Engineer: How does an antibody hold a surface where greasy side chains sit among charges of both signs? That is the problem posed by this site on an HNH endonuclease.

The target sequence is: MKTNHAVPNNGRAVVMRNSRTGAAWQVSYDHRDGTYWHEPQGNLRHIRRPYASRTIEPNLVPAGTH

The starting antibody Fv is: VH: QVQLQQSGPRLVRPSQTLSLTCAISGDSISNGEYIWSWIRQSPSRGLEWLGRTWVSERTINKYAVSVESRITVNPDTSRNQFTLQLNSVTPEDTALYYCARIGYDSDSGYTFGYWGQGTLVTVSS VL: QSALTQPASVSGSPGQSITISCTGTSSDIGGGYYVHWYQQHPDKAPKVLLYENSNRASGVSSRFSGSKSGNTASLTISGLQAEDQADYHCQSNYGGSHYVFGGGTKLTVL

Folding the sequences together gives this model.
């Protein structure tokens, strides 16, 4: 079941940005275990590790289009 | 310091399985900061990402759509290596195969920063 | 969209500047994904040249610069030297689980 309309449940990723820190992530849904894969897309030194989570934190929002 | 050493056969017949191994030194395959990947290169298609494995408290794999019905990437934590298996090969699978690490490096950002030496695999009868 | 478009070849004379383009779509380069560039000399694995659109990897000459606008990234090499003769590949992170490369550009220094 989709829990965040910004990230499709078909495995396609969305670039999301933390609205407070500016950190960018590629976020995709894995229907096999109901988690969102988070892969870094920035060089923030304290955020080096990909991870999977059942939720997307509120400060992560889709990157704006230009 | 980190080195990726590839091994495996260089000639595979059509319809058989291509199998390659990438041995890791200077880092652990179970280091959750990094993702371990297979990429191939051919004159007609250039560089083509095939699949990856991420190993931490669990293993999460992902494969390119073009090969996902035929590919398996298996980590082996006890030997600190990972393998590529590509089933039902055809001459179109002839390519130079690389393993590579994805992850952050202060010298080169979040990229494919470390590559194996490459293995040219020919699929021919 | 599974591949980024690069010219197959580019040539220039020593001392000239050249630009290699890398064009994608709104689903990759145009969707906010970073572009990385790799240099590959004959019989060697690719190595990171530029990362995150315009940052030079450690040890890379300031003659190499990068930019991105819309769906297109550009690699510019100023003051061409013989050692710059190599293949150049662009890459973007499409879809988190799909890493897309350009078809590669062979640079010849005449």
């Amino acid at each position: 079941m989709k829990t965040n309309h910004a990230v499709p449940n078909n495995g396609r990723a969305v670039v999301m940005r933390n609205s407070r820190t500016g950190a960018a992530w590629q976020v995709s849904y894995d229907h096999r275990d109901g988690t969102y894969w988070h892969e870094p897309q920035g060089n923030l030194r304290h955020i080096r590790r990909p991870y999977a989570s059942r939720t997307i934190e509120p400060n992560l929002v889709p990157a704006g289009t230009h | 310091q980190v080195q990726l050493q590839q091994s495996g056969p260089r000639l595979v017949r059509p319809s058989q399985t291509l199998s390659l191994t990438c041995a890791i030194s200077g880092d652990s395959i179970s280091n959750g900061e990094y993702i371990w990947s297979w990429i191939r290169q051919s004159p007609s298609r250039g560089l083509e990402w095939l699949g990856r494995t991420w190993v931490s408290e669990r293993t999460i794999n992902k494969y390119a759509v073009s090969v996902e019905s035929r590919i398996t990437v298996n980590p082996d934590t006890s030997r600190n290596q990972f393998t590529l298996q590509l089933n039902s090969v055809t001459p179109e699978d002839t390519a130079l195969y690389y393993c590579a690490r994805i992850g952050y490096d202060s010298d080169s950002g979040y990229t494919f920063g470390y590559w194996g030496q490459g293995t040219l695999v020919t699929v021919s009868s | 969209q599974s591949a980024l478009t690069q010219p197959a070849s580019v040539s220039g004379s020593p001392g000239q500047s050249i630009t290699i383009s890398c064009t994608g779509t709104s689903s990759d380069i145009g969707g906010g994904y970073y572009v990385h560039w790799y240099q590959q000399h004959p019989d060697k694995a690719p190595k990171v040249l530029l990362y995150e659109n315009s940052n030079r990897a450690s040890g890379v000459s300031s003659r190499f610069s990068g930019s991105k606008s819309g769906n297109t990234a550009s690699l510019t090499i100023s003051g061409l030297q013989a050692e710059d003769q190599a293949d150049y590949h662009c890459q973007s992170n499409y879809g988190g689980s799909h890493y897309v490369f350009g078809g590669g550009t062979k640079l010849t220094v005449l």

Analyst: Any effect on binding discussed here, like every structure, is computed rather than measured. Numbering is sequential along each chain and follows no antibody scheme. The site lies mostly on strands, where target Val15, Trp37 and Pro40 offer nonpolar surface and Glu39 and Gln41 offer polar groups. A target loop adds Arg48, Arg49 and Pro50. Each mutant is built on and compared with the incumbent, the best design so far.

Engineer: Does heavy p.Tyr110Leu + light p.Tyr99Trp weaken or strengthen the grip on the target?

Analyst: It greatly weakens the predicted grip. In the starting design, heavy Tyr110 rests against target Glu39 and Pro40, and light Tyr99 hydrogen-bonds to the same glutamate. The mutant has no reliable pose. Leucine lacks the ring and tryptophan the hydroxyl, so either could be responsible.

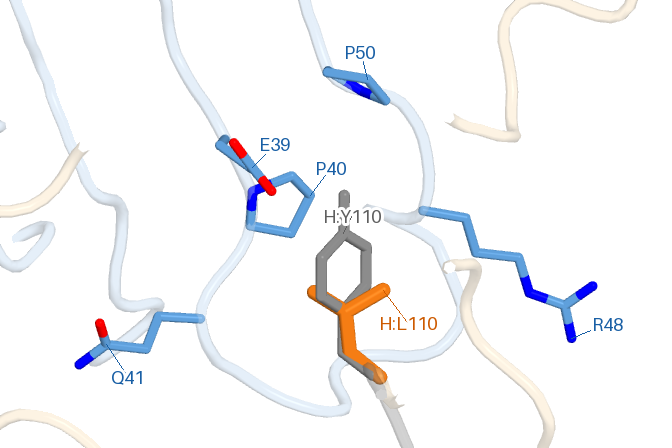
Heavy p.Tyr110Leu is laid onto the earlier pose, with the old side chain gray, the new one orange, and target Glu39, Pro40 and their neighbours blue. Each close-up shows one of several predicted models, with close polar atoms joined by dashes; the text goes by what most predictions agree on, which may be fewer bonds.

Engineer: Gain, loss or no change from heavy p.Ile35Val + light p.Tyr34Trp?

Analyst: Essentially no change is predicted. Heavy Ile35 sits against target Glu39 and Pro50, whereas the shorter valine only grazes Trp37 and Pro50. Light Trp34 covers target Gln41 as the tyrosine does, though light Tyr33 loses contact with target Gln26. The starting design stays.

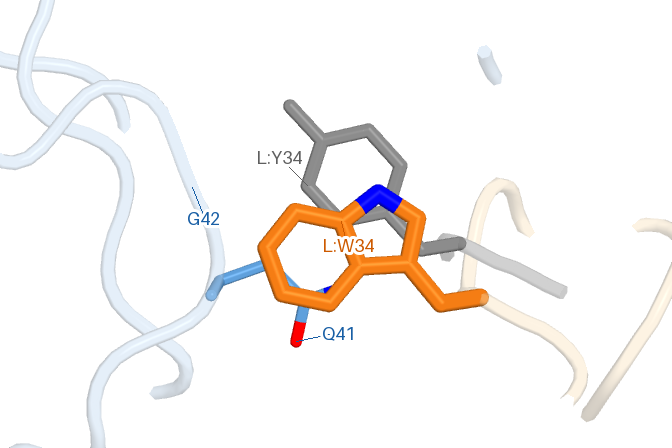
Light p.Tyr34Trp is shown with target Gln41 and Gly42.

Engineer: Would heavy p.Ile35Leu + light p.Asn93Arg be a gain or a loss for binding?

Analyst: A large predicted loss, with no dependable pose. Leucine moves the branch point of the side chain lying against target Glu39 and Pro50. Arginine adds length and charge where light Asn93 just brushes target Gln26 and Gln41. Crowding is plausible at either position.

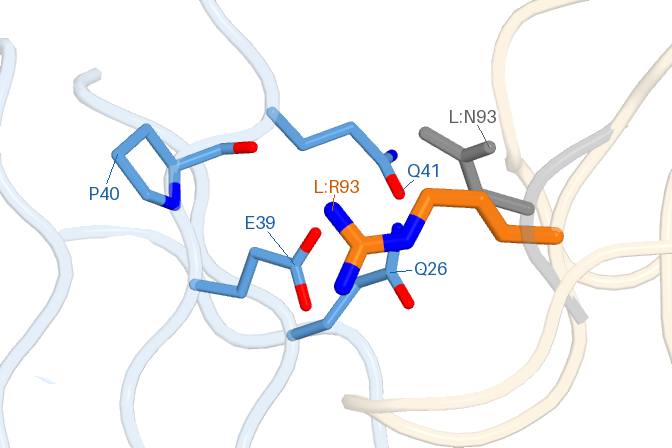
Light p.Asn93Arg is overlaid on the earlier pose beside target Gln26, Glu39, Pro40 and Gln41.

Engineer: Would heavy p.Ile35Tyr + heavy p.Tyr104Glu bind more weakly than the incumbent, or more strongly?

Analyst: Far more weakly, by prediction. A bulky ring may not fit the isoleucine's place by target Glu39 and Pro50, and glutamate removes the aromatic face that heavy Tyr104 lays against target Arg48. With no trustworthy pose, both explanations remain inferences.

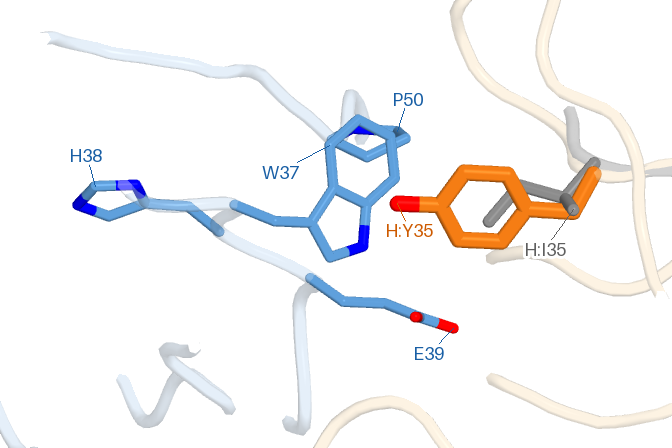
Heavy p.Ile35Tyr is placed on the earlier pose with target Trp37, His38, Glu39 and Pro50.

Engineer: Is heavy p.Gly32Arg an upgrade over the incumbent?

Analyst: No, it is a predicted downgrade. This CDR-H1 glycine lightly touches target Arg49 and Pro50, and the arginine mutant cannot be placed with confidence. Repulsion between the new positive charge and target Arg49 is a reasonable guess.

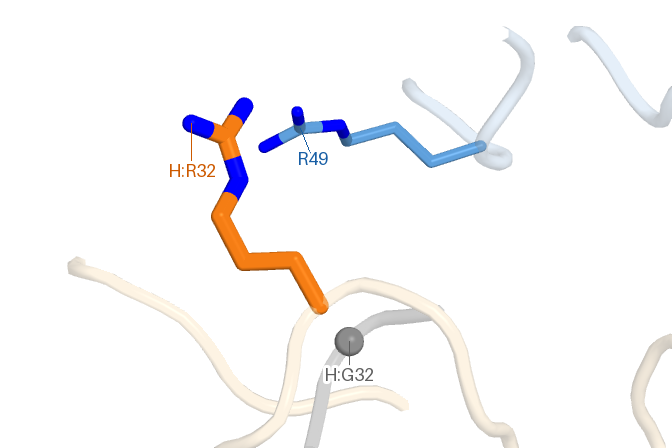
Heavy p.Gly32Arg appears beside target Arg49.

Engineer: What happens to affinity when heavy p.Glu33Asp + heavy p.Arg52Ser is introduced?

Analyst: Predicted affinity rises, and both mutations enter the incumbent. Heavy Glu33 only skims target Arg48, Arg49 and Pro50, but the shorter aspartate settles against Arg49, which also gains a hydrogen bond from the heavy Gly32 backbone. Heavy Ser52 makes no lasting contact, giving up the arginine's packing on target Trp37 and its salt bridge to Glu39. Heavy Lys62 now meets that tryptophan. A closer fit to the basic loop may outweigh the loss, but this pair does not separate the effects.

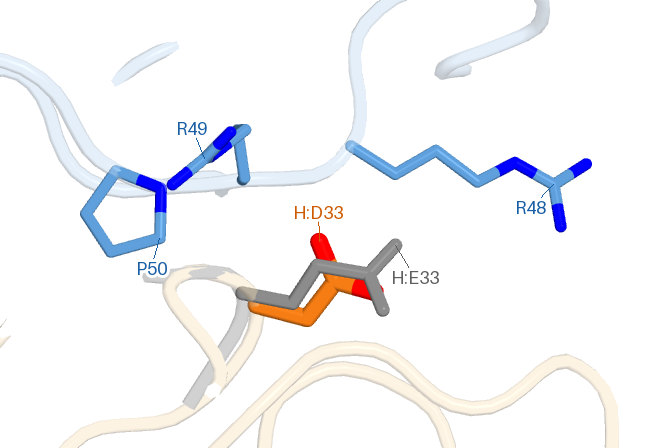
Heavy p.Glu33Asp is shown with target Arg48, Arg49 and Pro50.

Engineer: Does heavy p.Tyr110Glu + light p.His98Lys loosen or tighten the hold?

Analyst: It loosens the modelled hold severely, leaving no credible pose. Glutamate replaces a ring lying on target Glu39 and Pro40, probably setting acid against acid. Light His98 has only glancing contact with target Gln26, but the lysine could contribute too.

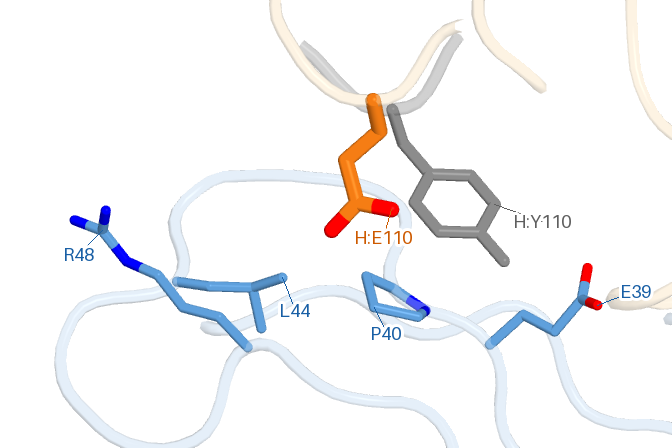
Heavy p.Tyr110Glu is laid onto the earlier pose near target Glu39, Pro40, Leu44 and Arg48.

Engineer: Gain, loss or no change from light p.Tyr33Phe?

Analyst: A predicted gain, and it is carried forward. In the incumbent, light Tyr33 touches target Val15 and hydrogen-bonds to the Ala13 backbone. Phenylalanine gives up that bond but nestles against target Ala13, Val14, Val15 and Gln26. Hydrogen bonds also form from the light Gly32 backbone to target Gln41 and from light Asn93 to target Gln26. Removing the hydroxyl seems to let the ring seat better on this largely nonpolar patch.

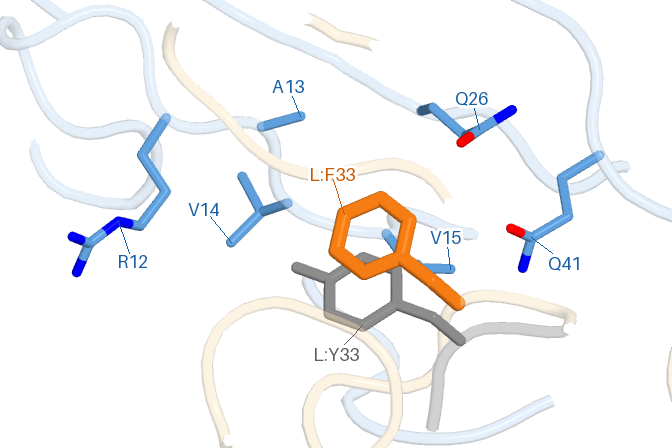
Light p.Tyr33Phe is drawn with target residues including Ala13, Val14, Val15 and Gln26.

Engineer: Would heavy p.Tyr110Trp be a gain or a loss?

Analyst: Neither, as computed, so tyrosine stays. Both rings lie against target Glu39 and Pro40 and hydrogen-bond to Glu39. Tryptophan also reaches target Pro50, without evident benefit. An aromatic ring bearing a hydrogen-bond donor appears to be what suits this position.

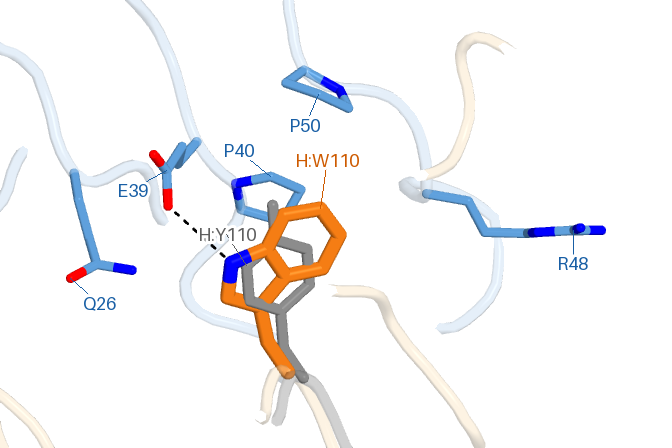
Heavy p.Tyr110Trp is shown among target residues including Glu39, Pro40 and Pro50.

Engineer: Would heavy p.Asp33Val + light p.Asn93Lys make a weaker binder than the incumbent, or a stronger one?

Analyst: A much weaker one is expected, and no pose is convincing. In the incumbent, heavy Asp33 forms a salt bridge with target Arg49, which valine cannot do. Light Asn93 touches and hydrogen-bonds to target Gln26, a fit that the longer lysine may spoil. Their shares of the loss are unknown.

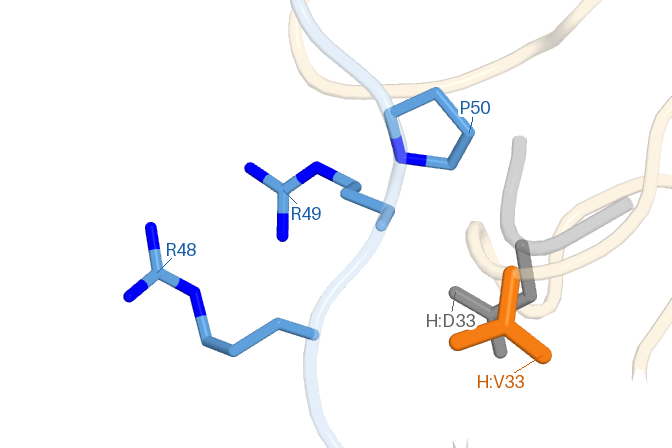
Heavy p.Asp33Val appears with target Arg48, Arg49 and Pro50.

Engineer: Is heavy p.Tyr104Trp an upgrade for binding?

Analyst: No, the prediction is a sideways move, and it is not kept. Heavy Tyr104 here contacts target Leu44 and Ile47 and hydrogen-bonds to the Leu44 backbone. Tryptophan merely brushes those residues and target Gly42. The contacts do not explain why this costs so little.

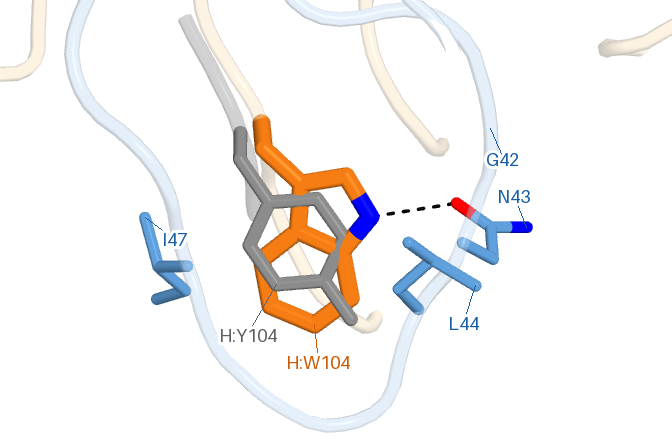
Heavy p.Tyr104Trp is drawn with target Gly42, Asn43, Leu44 and Ile47.

Engineer: What happens to affinity with light p.Gly32Asn?

Analyst: Computed affinity holds steady, so glycine remains. Asparagine keeps the backbone hydrogen bond to target Gln41, adds another to the Gly64 backbone, and touches Val15 and Thr65. There is apparently room for a side chain, though stripping water from an amide may cancel the benefit.

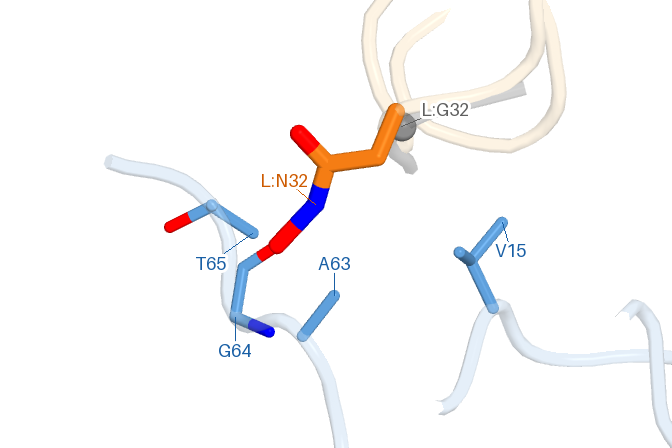
Light p.Gly32Asn is shown with target Val15, Ala63, Gly64 and Thr65.

Engineer: Does heavy p.Gly32Gln weaken or strengthen the grip?

Analyst: Neither: the predicted grip is essentially unchanged, and the incumbent stands. Glutamine leans on target Arg49, which glycine only grazes, and light Glu52 picks up contact with target Gly42. Tolerance of a long neutral side chain suggests that arginine's trouble here is more charge than size.

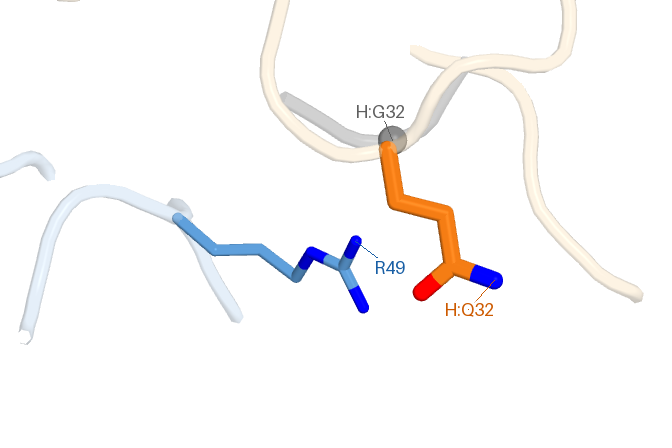
Heavy p.Gly32Gln is drawn next to target Arg49.

Engineer: Gain, loss or no change from heavy p.Gly32Ala + light p.Tyr99Trp?

Analyst: A steep computed loss, without a reliable pose. Heavy Gly32 scarcely meets target Arg49 and Pro50, and glutamine is tolerated there. Suspicion therefore falls on replacing light Tyr99, which both presses against and hydrogen-bonds to target Glu39. Tryptophan has a larger ring and a differently placed donor, although its effect is not isolated.

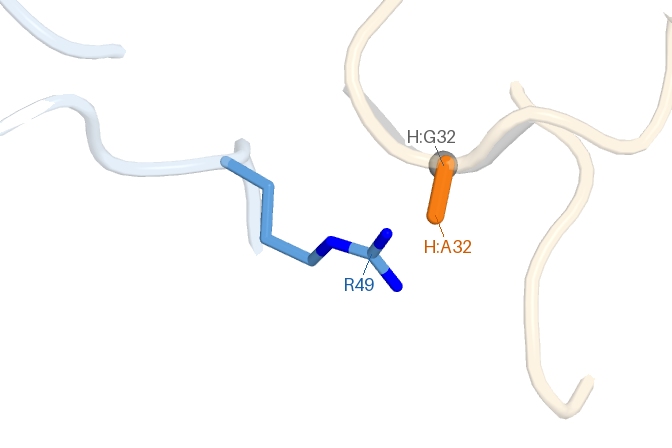
Heavy p.Gly32Ala is overlaid on the earlier pose beside target Arg49.

Engineer: Would heavy p.Trp54Leu + light p.Gly95Arg be a gain or a loss?

Analyst: A major predicted loss, and the pose is uncertain. Heavy Trp54 spans target Trp37 and Pro50, a surface that leucine probably cannot cover. Light Gly95 sits at the edge of target Gly11, Arg12 and Ala13, where arginine could bring both crowding and charge repulsion. Either mutation might suffice.

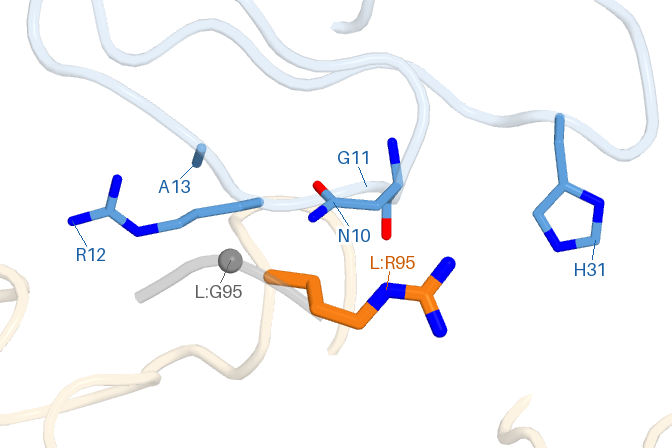
Light p.Gly95Arg appears with target residues including Gly11, Arg12 and Ala13.

Engineer: Would light p.Gly32Gln + light p.Tyr99Leu bind more weakly than the incumbent, or more strongly?

Analyst: Much more weakly, according to the prediction, which yields no firm pose. Leucine cannot make the hydrogen bond from light Tyr99 to target Glu39. Light Gly32 bonds to target Gln41 through its backbone and can give way to asparagine, so the lost tyrosine is the likelier cause, though glutamine is not cleared.

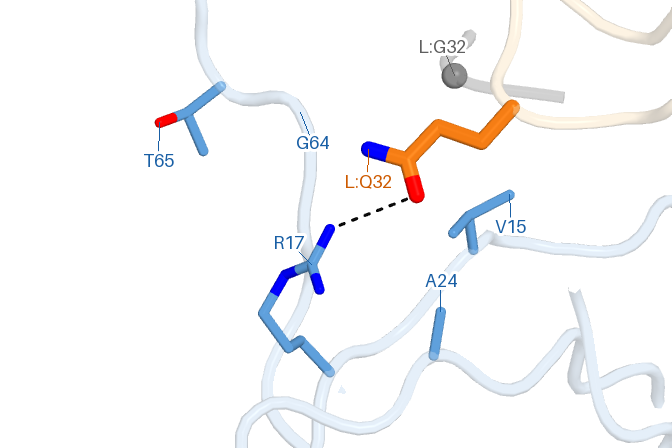
Light p.Gly32Gln is shown with target Val15, Arg17, Ala24, Gly64 and Thr65.

Engineer: Is heavy p.Ser52Arg + light p.Gly32Tyr an upgrade over the incumbent?

Analyst: Yes, it is a predicted upgrade, and both are kept. Where serine has no steady partner, heavy Arg52 again lies on target Trp37 and forms a salt bridge with Glu39. Heavy Lys62 loses its contact with target Trp37 and a salt bridge to Asp30. Light Tyr32 retains glycine's backbone bond to target Gln41 and spreads its ring over Val15, Ala63 and Gly64. Both the charge pairing and the added packing look helpful, but the credit cannot be divided.

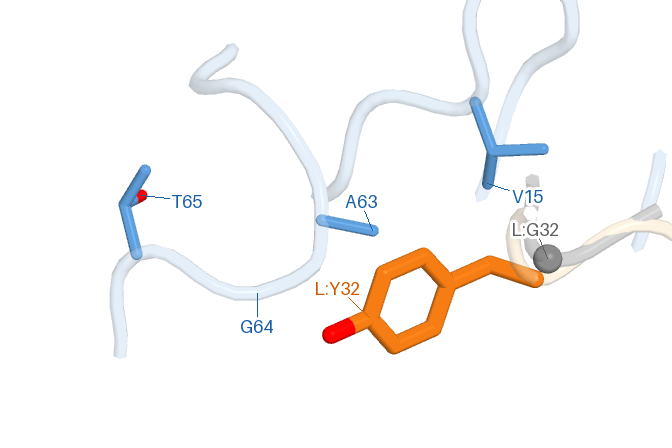
Light p.Gly32Tyr is drawn with target Val15, Ala63, Gly64 and Thr65.

Engineer: What happens to affinity when heavy p.Ile35Lys is introduced?

Analyst: Predicted affinity falls sharply, no dependable pose emerges, and isoleucine stays. It fits against target Glu39 and Pro50. Although lysine might seem a natural partner for that glutamate, the position probably calls for compact nonpolar packing, and enclosing a charge can cost more than a salt bridge repays.

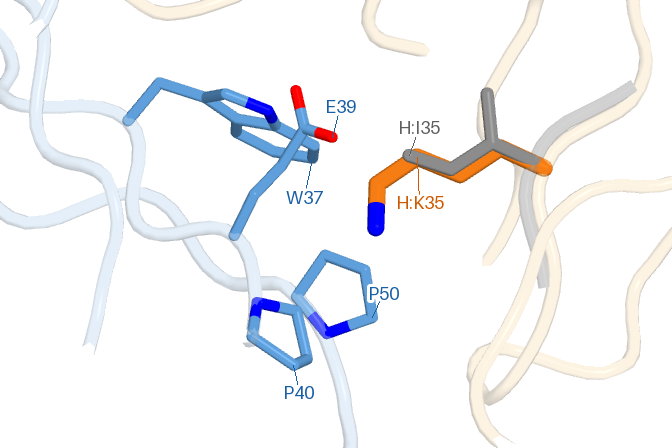
Heavy p.Ile35Lys is placed on the earlier pose with target Trp37, Glu39, Pro40 and Pro50.

Engineer: Which design is best overall?

Analyst: The one that differs from the start by heavy p.Glu33Asp + light p.Gly32Tyr + light p.Tyr33Phe, with heavy Arg52 back in place. Its predicted binding is far better than that of the start, and confidence in its modelled interface is moderate.

Its sequence is: VH: QVQLQQSGPRLVRPSQTLSLTCAISGDSISNGDYIWSWIRQSPSRGLEWLGRTWVSERTINKYAVSVESRITVNPDTSRNQFTLQLNSVTPEDTALYYCARIGYDSDSGYTFGYWGQGTLVTVSS VL: QSALTQPASVSGSPGQSITISCTGTSSDIGGYFYVHWYQQHPDKAPKVLLYENSNRASGVSSRFSGSKSGNTASLTISGLQAEDQADYHCQSNYGGSHYVFGGGTKLTVL

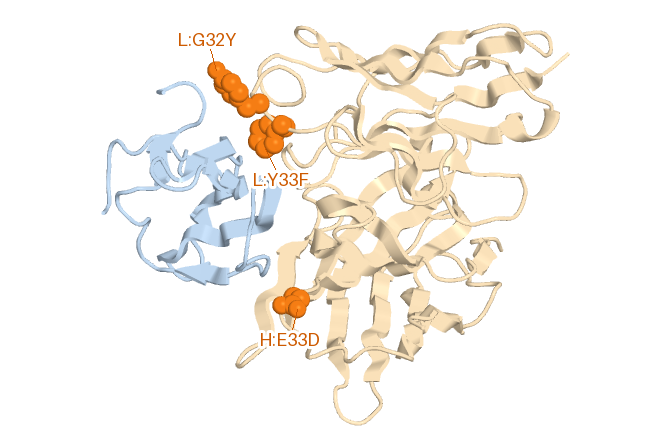
The whole final complex shows the target in pale blue, the binder in pale orange, and the side chains that differ from the start as orange spheres.

Engineer: What does this target want from a binder?

Analyst: The predictions favor surrounding target Glu39 with hydrogen-bond donors: tyrosine at light 99, tyrosine or tryptophan at heavy 110, and arginine at heavy 52, although one improved design does without that arginine. They favor a compact, branched nonpolar residue at heavy 35, isoleucine or perhaps valine, and a broad ring at heavy 54 over target Trp37 and Pro50.

Around target Val15, the preferred design offers phenylalanine at light 33 and tyrosine at light 32, with the small light Asn93 against target Gln26. It also matches charges, heavy Asp33 with target Arg49 and heavy Arg58 with target Asp33.

The clearest things to avoid are arginine at heavy 32 and lysine at heavy 35. Paired mutations also warn, less specifically, against replacing light Tyr99, losing the ring at heavy 54 or 110, losing the acid at heavy 33, and putting long positive side chains into CDR-L3. Extra contacts alone do not guarantee better predicted binding.